Client: My target is a STAS domain-containing protein from Streptosporangiales, possibly just one domain of it: MTTGRLRITETEVDSRVSVVTVGGDLDMDTCHLLQAALARARPRVAIDLAALTSADSYGLTVLLATHRHAQAAGGRALVCGTGDLMRALFRQRGLDRVLELRATLEEAVAELRAL

The starting minibinder is: SFAKNVLEELKFLLKEGYYDIFIDALEILIDKVSKVISSSSSSSSFFSFSDSDLKLIKEQVEEFKNSDLSKVKDPEKLLKKIDKFLKVVDKKLN

This is the structural model for those sequences.
């Protein structure tokens, strides 16, 4: 158990849209918390990474899988709140090819509600 | 289960061509398993594995690290090796 290194909050915006906030360290030891939250989320999910401080390649693997999980649920996943450094790292590793990135949580939620 | 979840994620990385992330994720898993094996092999029934079982796990993992994954035309064989490795890990961690 890796208590306290990853903090997850879950909010249902409406019957189809959830917000999942992710703070701290996303890695092999903590990623099950994110996976569990995504399993409870509504089909359209905004994943807010504004408080994320680190992610190893195993954590990135779990983030990449959010697209696949959302599609299987008949929904959509948008990732938001990355700072400039984290966004540059995502582009360097090619994550933006799969992850749909938005600048802010507000933009992501507005888009998910408009679908 | 742990093994099934990990296999699904690793399969996705191969399908999408994220070979560097795939290798890195495997190396993280290898390092964790190796540390568990090392700390257990001295006095624990967790490592009533034979020394040959430990060697096999490390060899399979090293084989993955040394593969040219961009040239794999039939990933089924690679995924079977990964699945076999993960089932050994899952059985010993649970």
């Amino acid at each position: 158990m890796t208590t306290g290194r990853l903090r997850i909050t879950e909010t249902e915006v409406d019957s189809r849209v959830s917000v999942v906030t992710v703070g701290g360290d996303l890695d092999m030891d903590t990623c099950h918390l994110l996976q569990a939250a995504l399993a409870r989320a509504r089909p359209r999910v905004a994943i807010d990474l504004a408080a994320l401080t680190s992610a190893d390649s195993y954590g990135l693997t779990v983030l990449l899988a959010t697209h696949r999980h959302a599609q299987a649920a008949g929904g959509r996943a948008l990732v938001c709140g990355t700072g400039d450094l984290m966004r540059a790292l995502f582009r360097q590793r090619g994550l933006d090819r799969v992850l749909e990135l938005r600048a802010t949580l507000e933009e992501a939620v507005a888009e998910l509600r408009a679908l | 289960s742990f093994a099934k979840n990990v296999l699904e994620e690793l399969k996705f990385l191969l399908k999408e061509g994220y070979y560097d992330i795939f290798i890195d994720a495997l190396e993280i898993l290898i390092d964790k398993v190796s540390k568990v094996i090392s700390s257990s092999s001295s006095s624990s029934s967790f490592f009533s594995f034979s020394d040959s079982d430990l060697k096999l796990i490390k060899e399979q993992v090293e084989e993955f690290k040394n593969s040219d994954l961009s040239k794999v035309k039939d990933p089924e064989k690679l995924l079977k090796k990964i699945d076999k490795f993960l089932k050994v890990v899952d059985k010993k961690l649970n």

Where does it sit?

Consultant: On a largely helical face that includes the target's Tyr58, Thr61 and Leu64, bordered by Arg68, Arg93 and a loop carrying Met28 and Asp29. All structures and binding effects here are computed, not measured. Mutated residues are always the binder's, and the partners they contact are the target's.

Client: What does Glu9Ala/Leu13Lys/Tyr18Phe do? Glu9 pairs with Arg68 and, like Leu13, touches Thr61. Tyr18 lies against Leu64 and hydrogen-bonds to the Gly94 backbone.

Consultant: Predicted affinity is far lower, and no reliable pose emerges. Losing a salt bridge and a hydroxyl while adding charge beside Thr61 may all contribute.

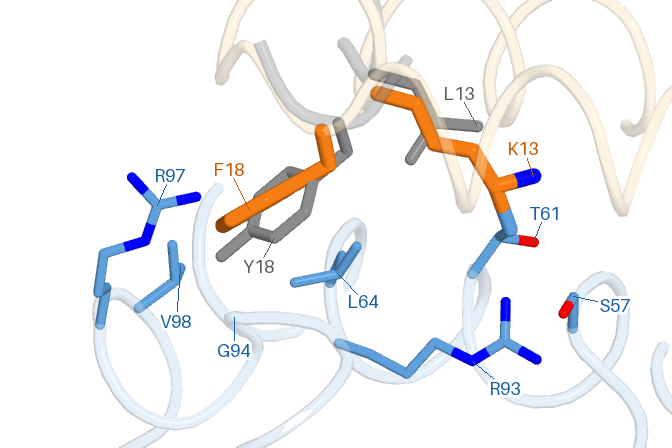
Tyr18Phe and Leu13Lys near Thr61, Leu64 and Gly94, with old side chains gray, new ones orange and target residues blue. Each close-up shows one of several predicted models, with close polar atoms joined by dashes; the text follows the consensus of the predictions, so the two can differ.

Client: And Tyr18Phe/Ala25Pro? Helical Ala25 rests on Tyr58.

Consultant: This is a much poorer predicted binder, again without a dependable pose. Proline probably disrupts the second helix, though Phe18 may share the blame.

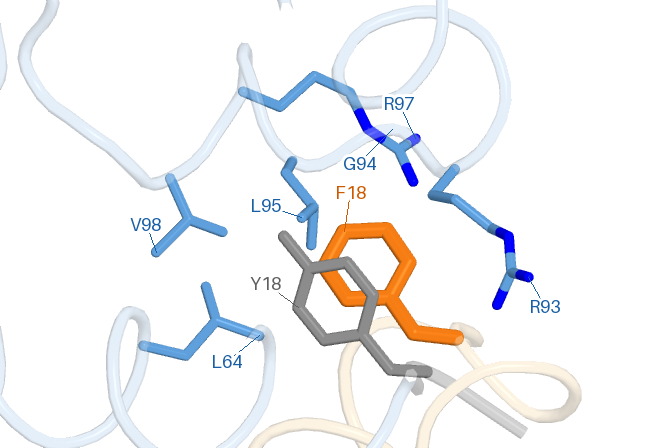
Tyr18Phe beside the target's Leu64, Gly94 and Val98.

Client: What about Glu8Trp/Ile21Leu? Glu8 grazes Arg68, and Ile21 touches Ser57 and Arg93.

Consultant: It is predicted to bind far more tightly and becomes the current lead. Trp8 covers Ala65 and His69, while Leu21 keeps both partners and adds a backbone hydrogen bond to Ser57. The binder's Val6 and Glu9 now reach Tyr58, and its Phe12 reaches Thr61. Broader packing seems to outweigh lost polar links, including those of Glu9 to Arg68 and Tyr18 to Gly94, but neither mutation can be credited alone.

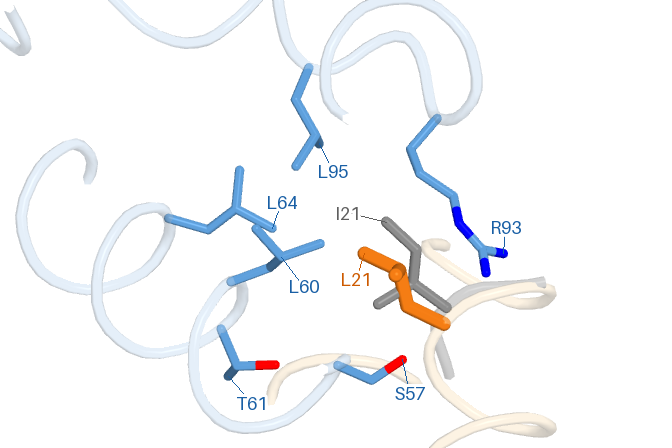
Ile21Leu beside the target's Ser57, Leu60 and Arg93.

Client: From that lead, Asp20Asn/Leu21Glu/Lys32Pro? Asp20 brushes Arg93, Leu21 sits on Ser57 and Arg93, and Lys32 touches Met28 and pairs with Asp29.

Consultant: The combination is computed to be strongly unfavorable, leaving the pose uncertain. Proline is my main suspect, since it removes a salt bridge and strains a helix.

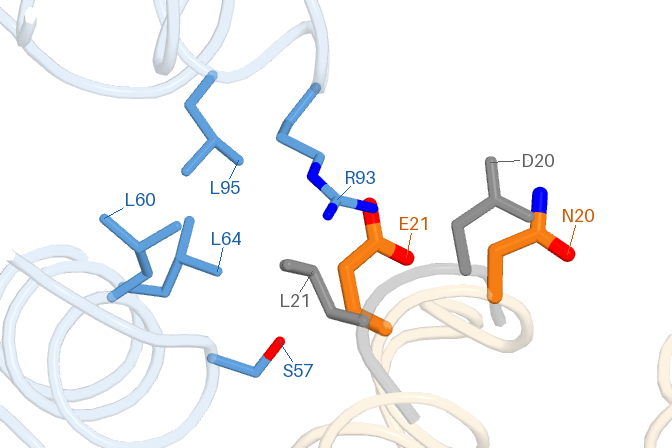
Leu21Glu and Asp20Asn near Ser57 and Arg93, overlaid on the earlier design's pose.

Client: Phe2Gln/Glu16Val? Phe2 leans on Met28, and Glu16 now pairs with Arg68.

Consultant: It is far inferior by the score, with no convincing placement. It likely sacrifices both a hydrophobic contact and a charge pair.

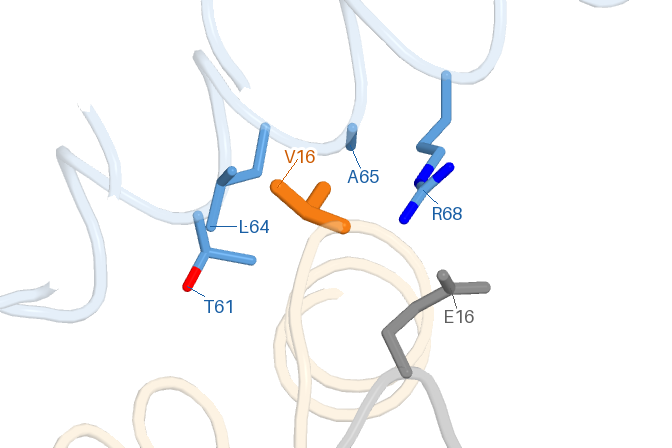
Glu16Val near Leu64 and Arg68, overlaid on the earlier design's pose.

Client: How about Glu9Phe/Phe12Ser? Glu9 hydrogen-bonds to Gln35 and touches Tyr58 and Thr61. Phe12 spans Thr61, Leu64, Ala65 and Arg68.

Consultant: Predicted affinity drops sharply. Phe9 contacts Cys31, Tyr58, Thr61 and Val62, but Ser12 hardly reaches Thr61. Uncovering the patch beneath the old ring is the likely cost.

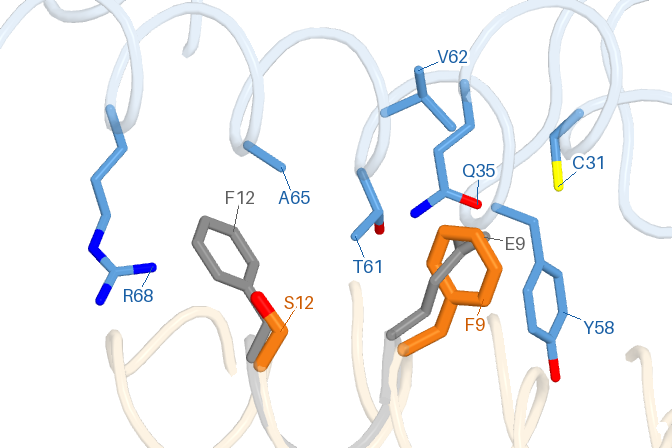
Glu9Phe and Phe12Ser along the target's Tyr58, Thr61 and Ala65.

Client: Tyr18Phe/Leu21Phe? In the current lead, Tyr18 touches Leu64, and Leu21 has its Ser57 and Arg93 contacts.

Consultant: The pair is predicted to bind much more weakly. Phe18 moves to Gly94, Arg97 and Val98, and Phe21 extends to Leu60, Leu64 and Leu95. The binder shifts, pulling Trp8 off Ala65 and Glu9 off Tyr58 and Thr61. The extra bulk may disturb the wider fit.

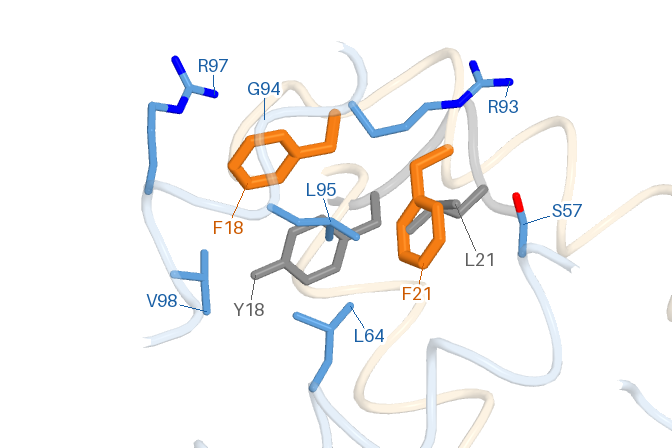
Leu21Phe and Tyr18Phe near the target's Leu64, Leu95 and Val98.

Client: And Val6Ala/Glu9Asp/Leu21Phe? Val6 and Glu9 both lie on Tyr58, with Leu21 at Ser57.

Consultant: This too is a far poorer predicted binder. Ala6 scarcely meets Tyr58, and Asp9 hydrogen-bonds to it but loses Gln35 and Thr61. Phe21 reaches Leu64 and Leu95, while the binder's Ala25 loses its backbone bond to Tyr58. A looser grip around that tyrosine could explain it.

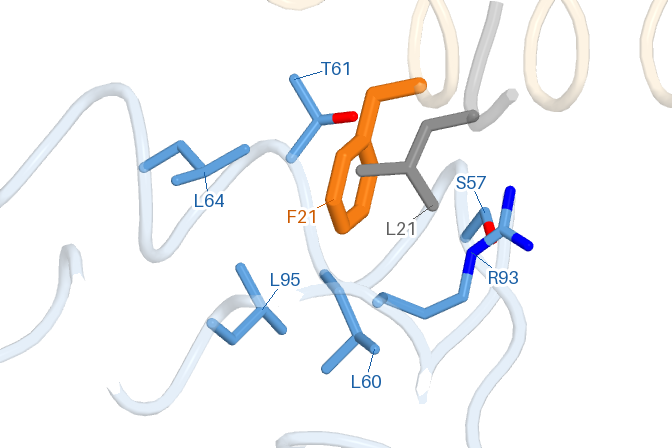
Leu21Phe among the target's Ser57, Leu64, Arg93 and Leu95.

Client: What of Glu16Arg/Tyr18Glu, where the old residues meet Arg68 and Leu64 respectively?

Consultant: The step is computed to be highly unfavorable. Both new residues touch Leu64, but Arg16 sits near Arg68, probably turning attraction into repulsion. The binder's Trp8 also leaves Ala65.

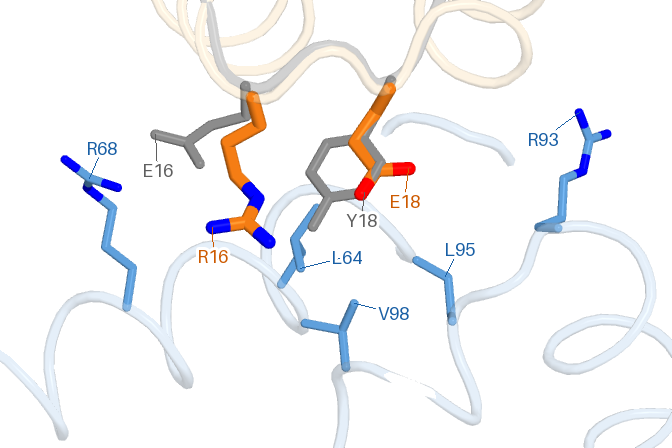
Tyr18Glu and Glu16Arg near the target's Leu64 and Arg68.

Client: Leu13Gln/Asp20Tyr/Leu21Glu? Leu13 touches Thr61, Asp20 skims Arg93, and Leu21 meets Ser57 and Arg93.

Consultant: Predicted affinity is essentially unchanged, so the current lead stays. Gln13 hydrogen-bonds to Thr61, Tyr20 lies against Arg93, and Glu21 forms a salt bridge with that arginine. Polar partners apparently make up for the lost leucines.

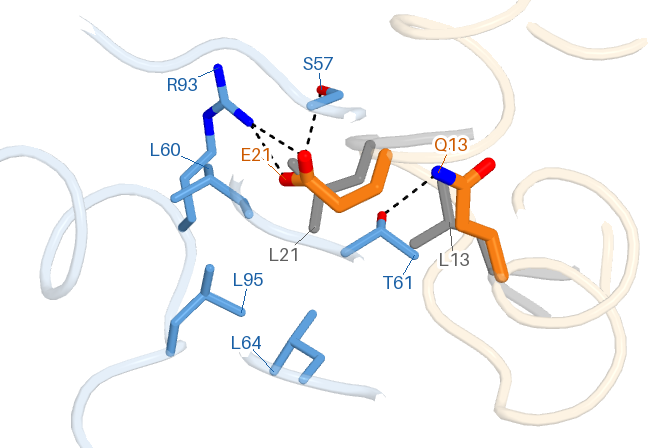
Leu21Glu and Leu13Gln near the target's Ser57, Thr61 and Arg93.

Client: Asn5Ser/Tyr18His/Lys32Glu? Asn5 hydrogen-bonds to Gln35, Tyr18 touches Leu64, and Lys32 pairs with Asp29.

Consultant: By the score it is greatly inferior, and no trustworthy pose results. Glu32 could repel Asp29, though the other mutations may matter too.

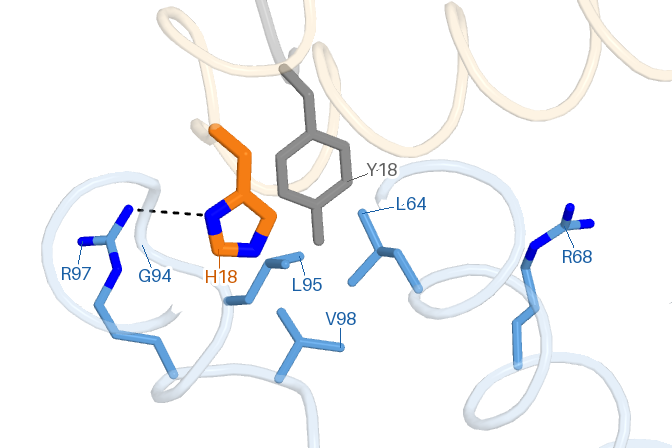
Tyr18His near the target's Leu64, Arg68 and Val98.

Client: Phe12Gln/Tyr18Val replaces two rings that touch Leu64. What happens?

Consultant: Much weaker binding is predicted. Val18 still meets Leu64, but Gln12 keeps only Arg68, and the binder's Val6 and Glu9 lose their packing on Tyr58. As with serine, the ring at position 12 seems hard to spare.

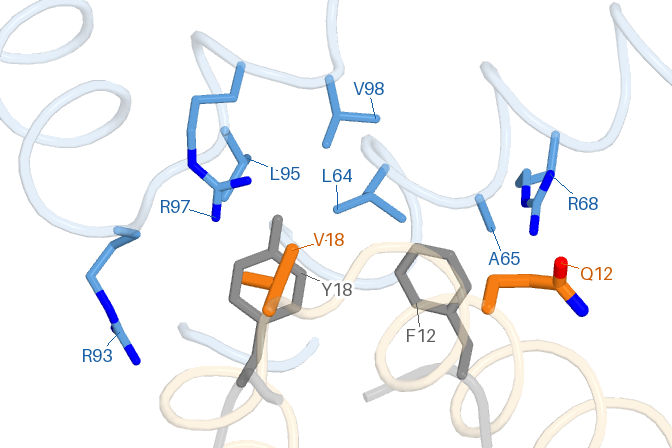
Phe12Gln and Tyr18Val near Leu64, Ala65 and Arg68, with the old binder overlaid on the new pose.

Client: Glu9Arg/Ala25Leu? Both originals lie on Tyr58, with Glu9 also reaching Gln35 and Thr61.

Consultant: Predicted affinity falls a long way. Arg9 hydrogen-bonds to all three, yet Leu25, now against Ser57, Tyr58 and Thr61, loses the backbone bond to Tyr58. The binder's Phe12 leaves Thr61 and its Leu21 stops packing on Ser57, so leucine may act as a wedge.

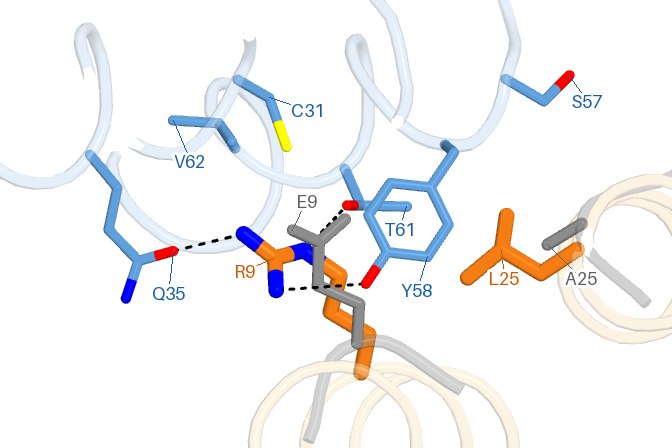
Glu9Arg and Ala25Leu around the target's Gln35, Tyr58 and Thr61.

Client: Trp8Glu/Glu9Phe? Trp8 covers Ala65 and His69, and Glu9 meets Gln35, Tyr58 and Thr61.

Consultant: It is about level by the score, and the lead is kept. Glu8 finds no lasting partner, while Phe9 retains those three and adds Cys31 and Val62. One ring may compensate for the other, which also points to Ser12 as the problem in Glu9Phe/Phe12Ser.

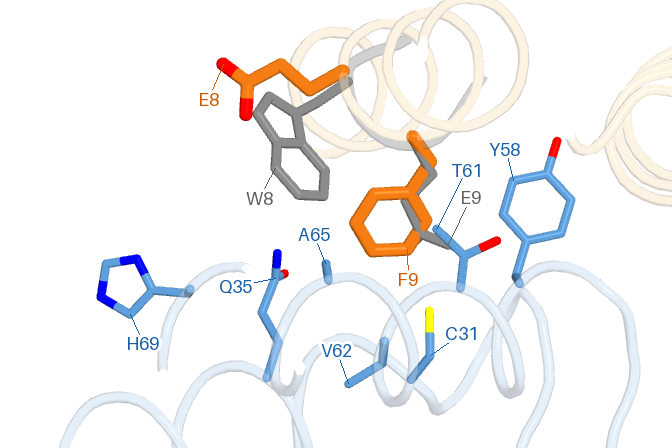
Glu9Phe and Trp8Glu near the target's Tyr58, Val62 and His69.

Client: Val6Leu/Lys32Arg? Val6 touches Tyr58, and Lys32 contacts Met28 and Asp29.

Consultant: The result is a much poorer predicted binder. Both replacements keep the same partners, salt bridge included, so the contacts don't explain it.

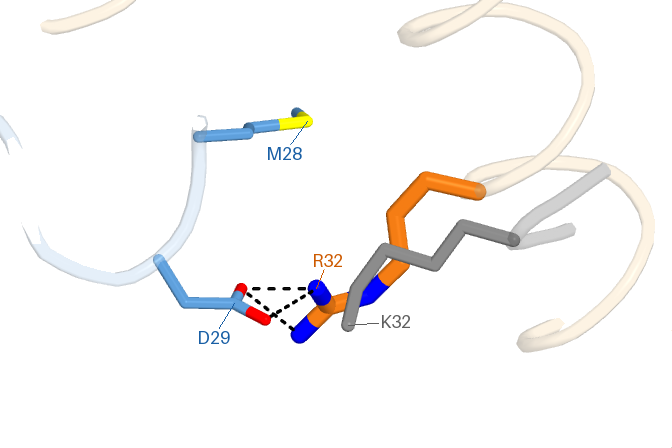
Lys32Arg beside the target's Met28 and Asp29.

Client: And Phe2Trp/Ala25Met/Lys32Glu, at residues facing Met28, Tyr58 and Asp29 respectively?

Consultant: That is computed to be very unfavorable, with no credible pose. Crowding and repulsion from Asp29 are both plausible causes.

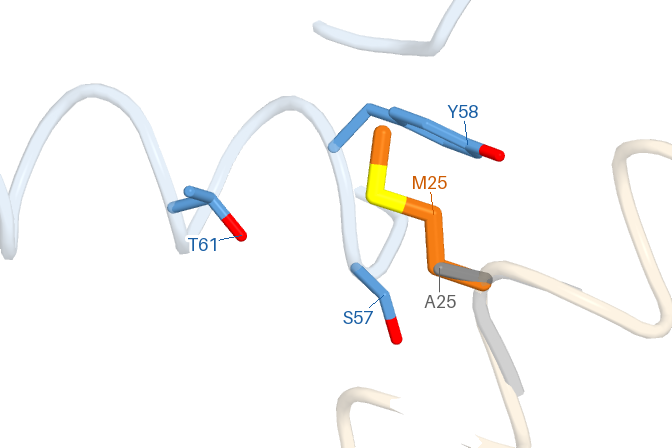
Ala25Met near Ser57, Tyr58 and Thr61, overlaid on the earlier design's pose.

Client: Tyr18Ile/Leu21Phe/Lys32His? The originals meet Leu64, Ser57 and Asp29, in that order.

Consultant: It is predicted to bind far more weakly. Ile18 touches only Gly94, His32 keeps Met28 without the salt bridge, and Phe21 spreads toward Leu60 and Leu95. The pose moves, taking the binder's Phe2 off Met28. Phe21 may again be too large, although it never appears alone.

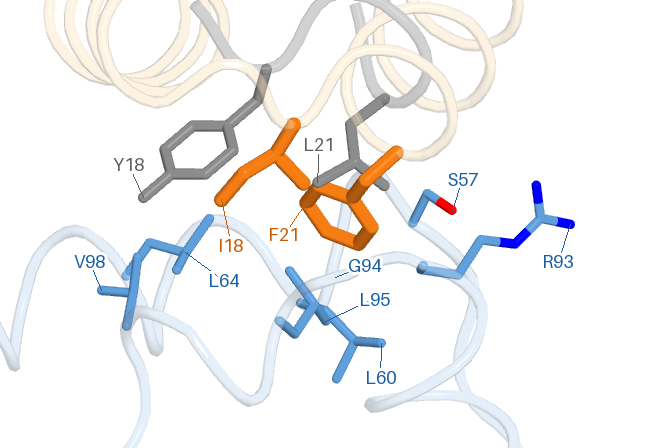
Leu21Phe and Tyr18Ile near the target's Leu60, Leu64 and Gly94.

Client: Trp8Glu/Leu21Ile/Ile30Glu? Trp8 sits on Ala65 and His69, Leu21 on Ser57 and Arg93, and Ile30 has no stable target contact.

Consultant: Predicted affinity is much lower. Glu8 only grazes Arg68, Ile21 lacks the backbone bond to Ser57, and Glu30 stays clear of the target. The binder's Glu9 leaves Tyr58 and its Phe12 leaves Thr61 and Ala65. Restoring two starting residues seems to undo the earlier packing gain, though Glu30 might also unsettle the fold.

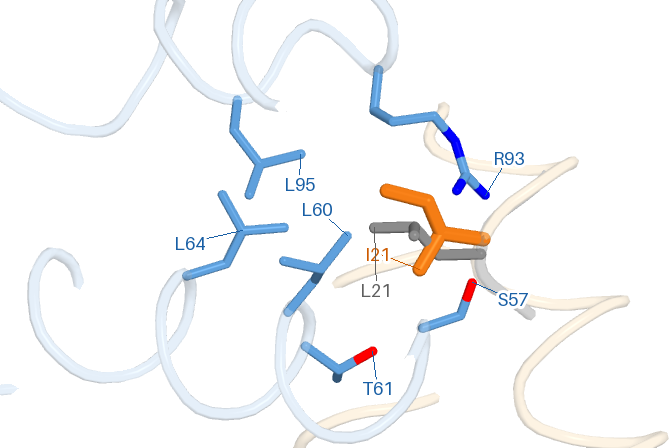
Leu21Ile beside the target's Ser57, Leu60 and Arg93.

Client: Glu9Lys/Ile37Val/Leu78Ile? Glu9 meets Gln35, Tyr58 and Thr61, while the other two make no consistent target contact.

Consultant: This is a better predicted binder and becomes the current lead. Lys9 keeps the Gln35 hydrogen bond and lays its long chain across Cys31, Tyr58 and Thr61. That may account for the gain, but Val37 and Ile78, still off the interface, could help through the fold.

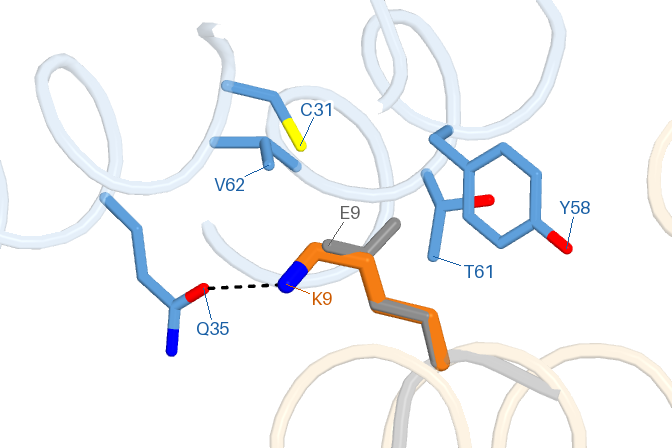
Glu9Lys among the target's Cys31, Gln35, Tyr58 and Thr61.

Client: Which design is best overall?

Consultant: That one, carrying Glu8Trp/Glu9Lys/Ile21Leu/Ile37Val/Leu78Ile. Its modelled interface is confident, and its predicted affinity is far higher than at the start. Its sequence is: SFAKNVLWKLKFLLKEGYYDLFIDALEILIDKVSKVVSSSSSSSSFFSFSDSDLKLIKEQVEEFKNSDLSKVKDPEKILKKIDKFLKVVDKKLN

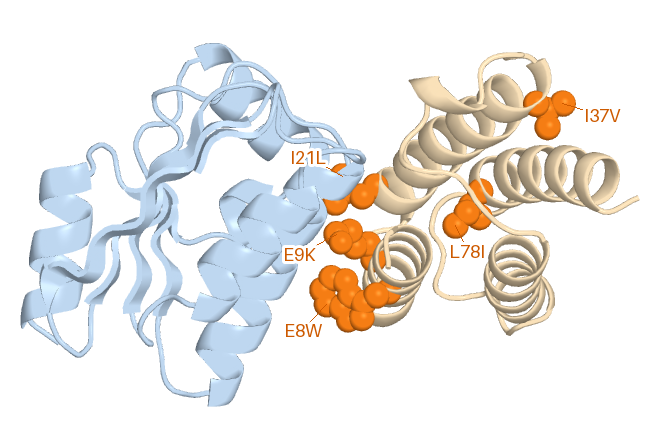
The final complex, with the target pale blue, the binder pale orange and side chains that differ from the start as orange spheres.

Client: So what does this target want from a binder?

Consultant: The predictions favor close packing along its Tyr58 to Arg68 stretch, with matched charges around the edges. On the binder, that means Phe12 over Thr61, Leu64 and Ala65, Trp8 on Ala65, Tyr18 on Leu64, and compact Val6 and Ala25 against Tyr58. Position 9 suits a side chain that reaches Cys31, with lysine in the best design. Leucine suits position 21, though glutamate is tolerated alongside Gln13 and Tyr20. The binder's Phe2, Ile28 and Leu29 cover the target's Met28, while its Glu16, Asp24 and Lys32 pair with Arg68, Arg93 and Asp29 respectively.

The predictions disfavor helical prolines, polar residues at 12, phenylalanine at 21, bulk at 25 and charge reversals at 16 or 32. Since every step combines mutations, these preferences are inferences from the overall pattern.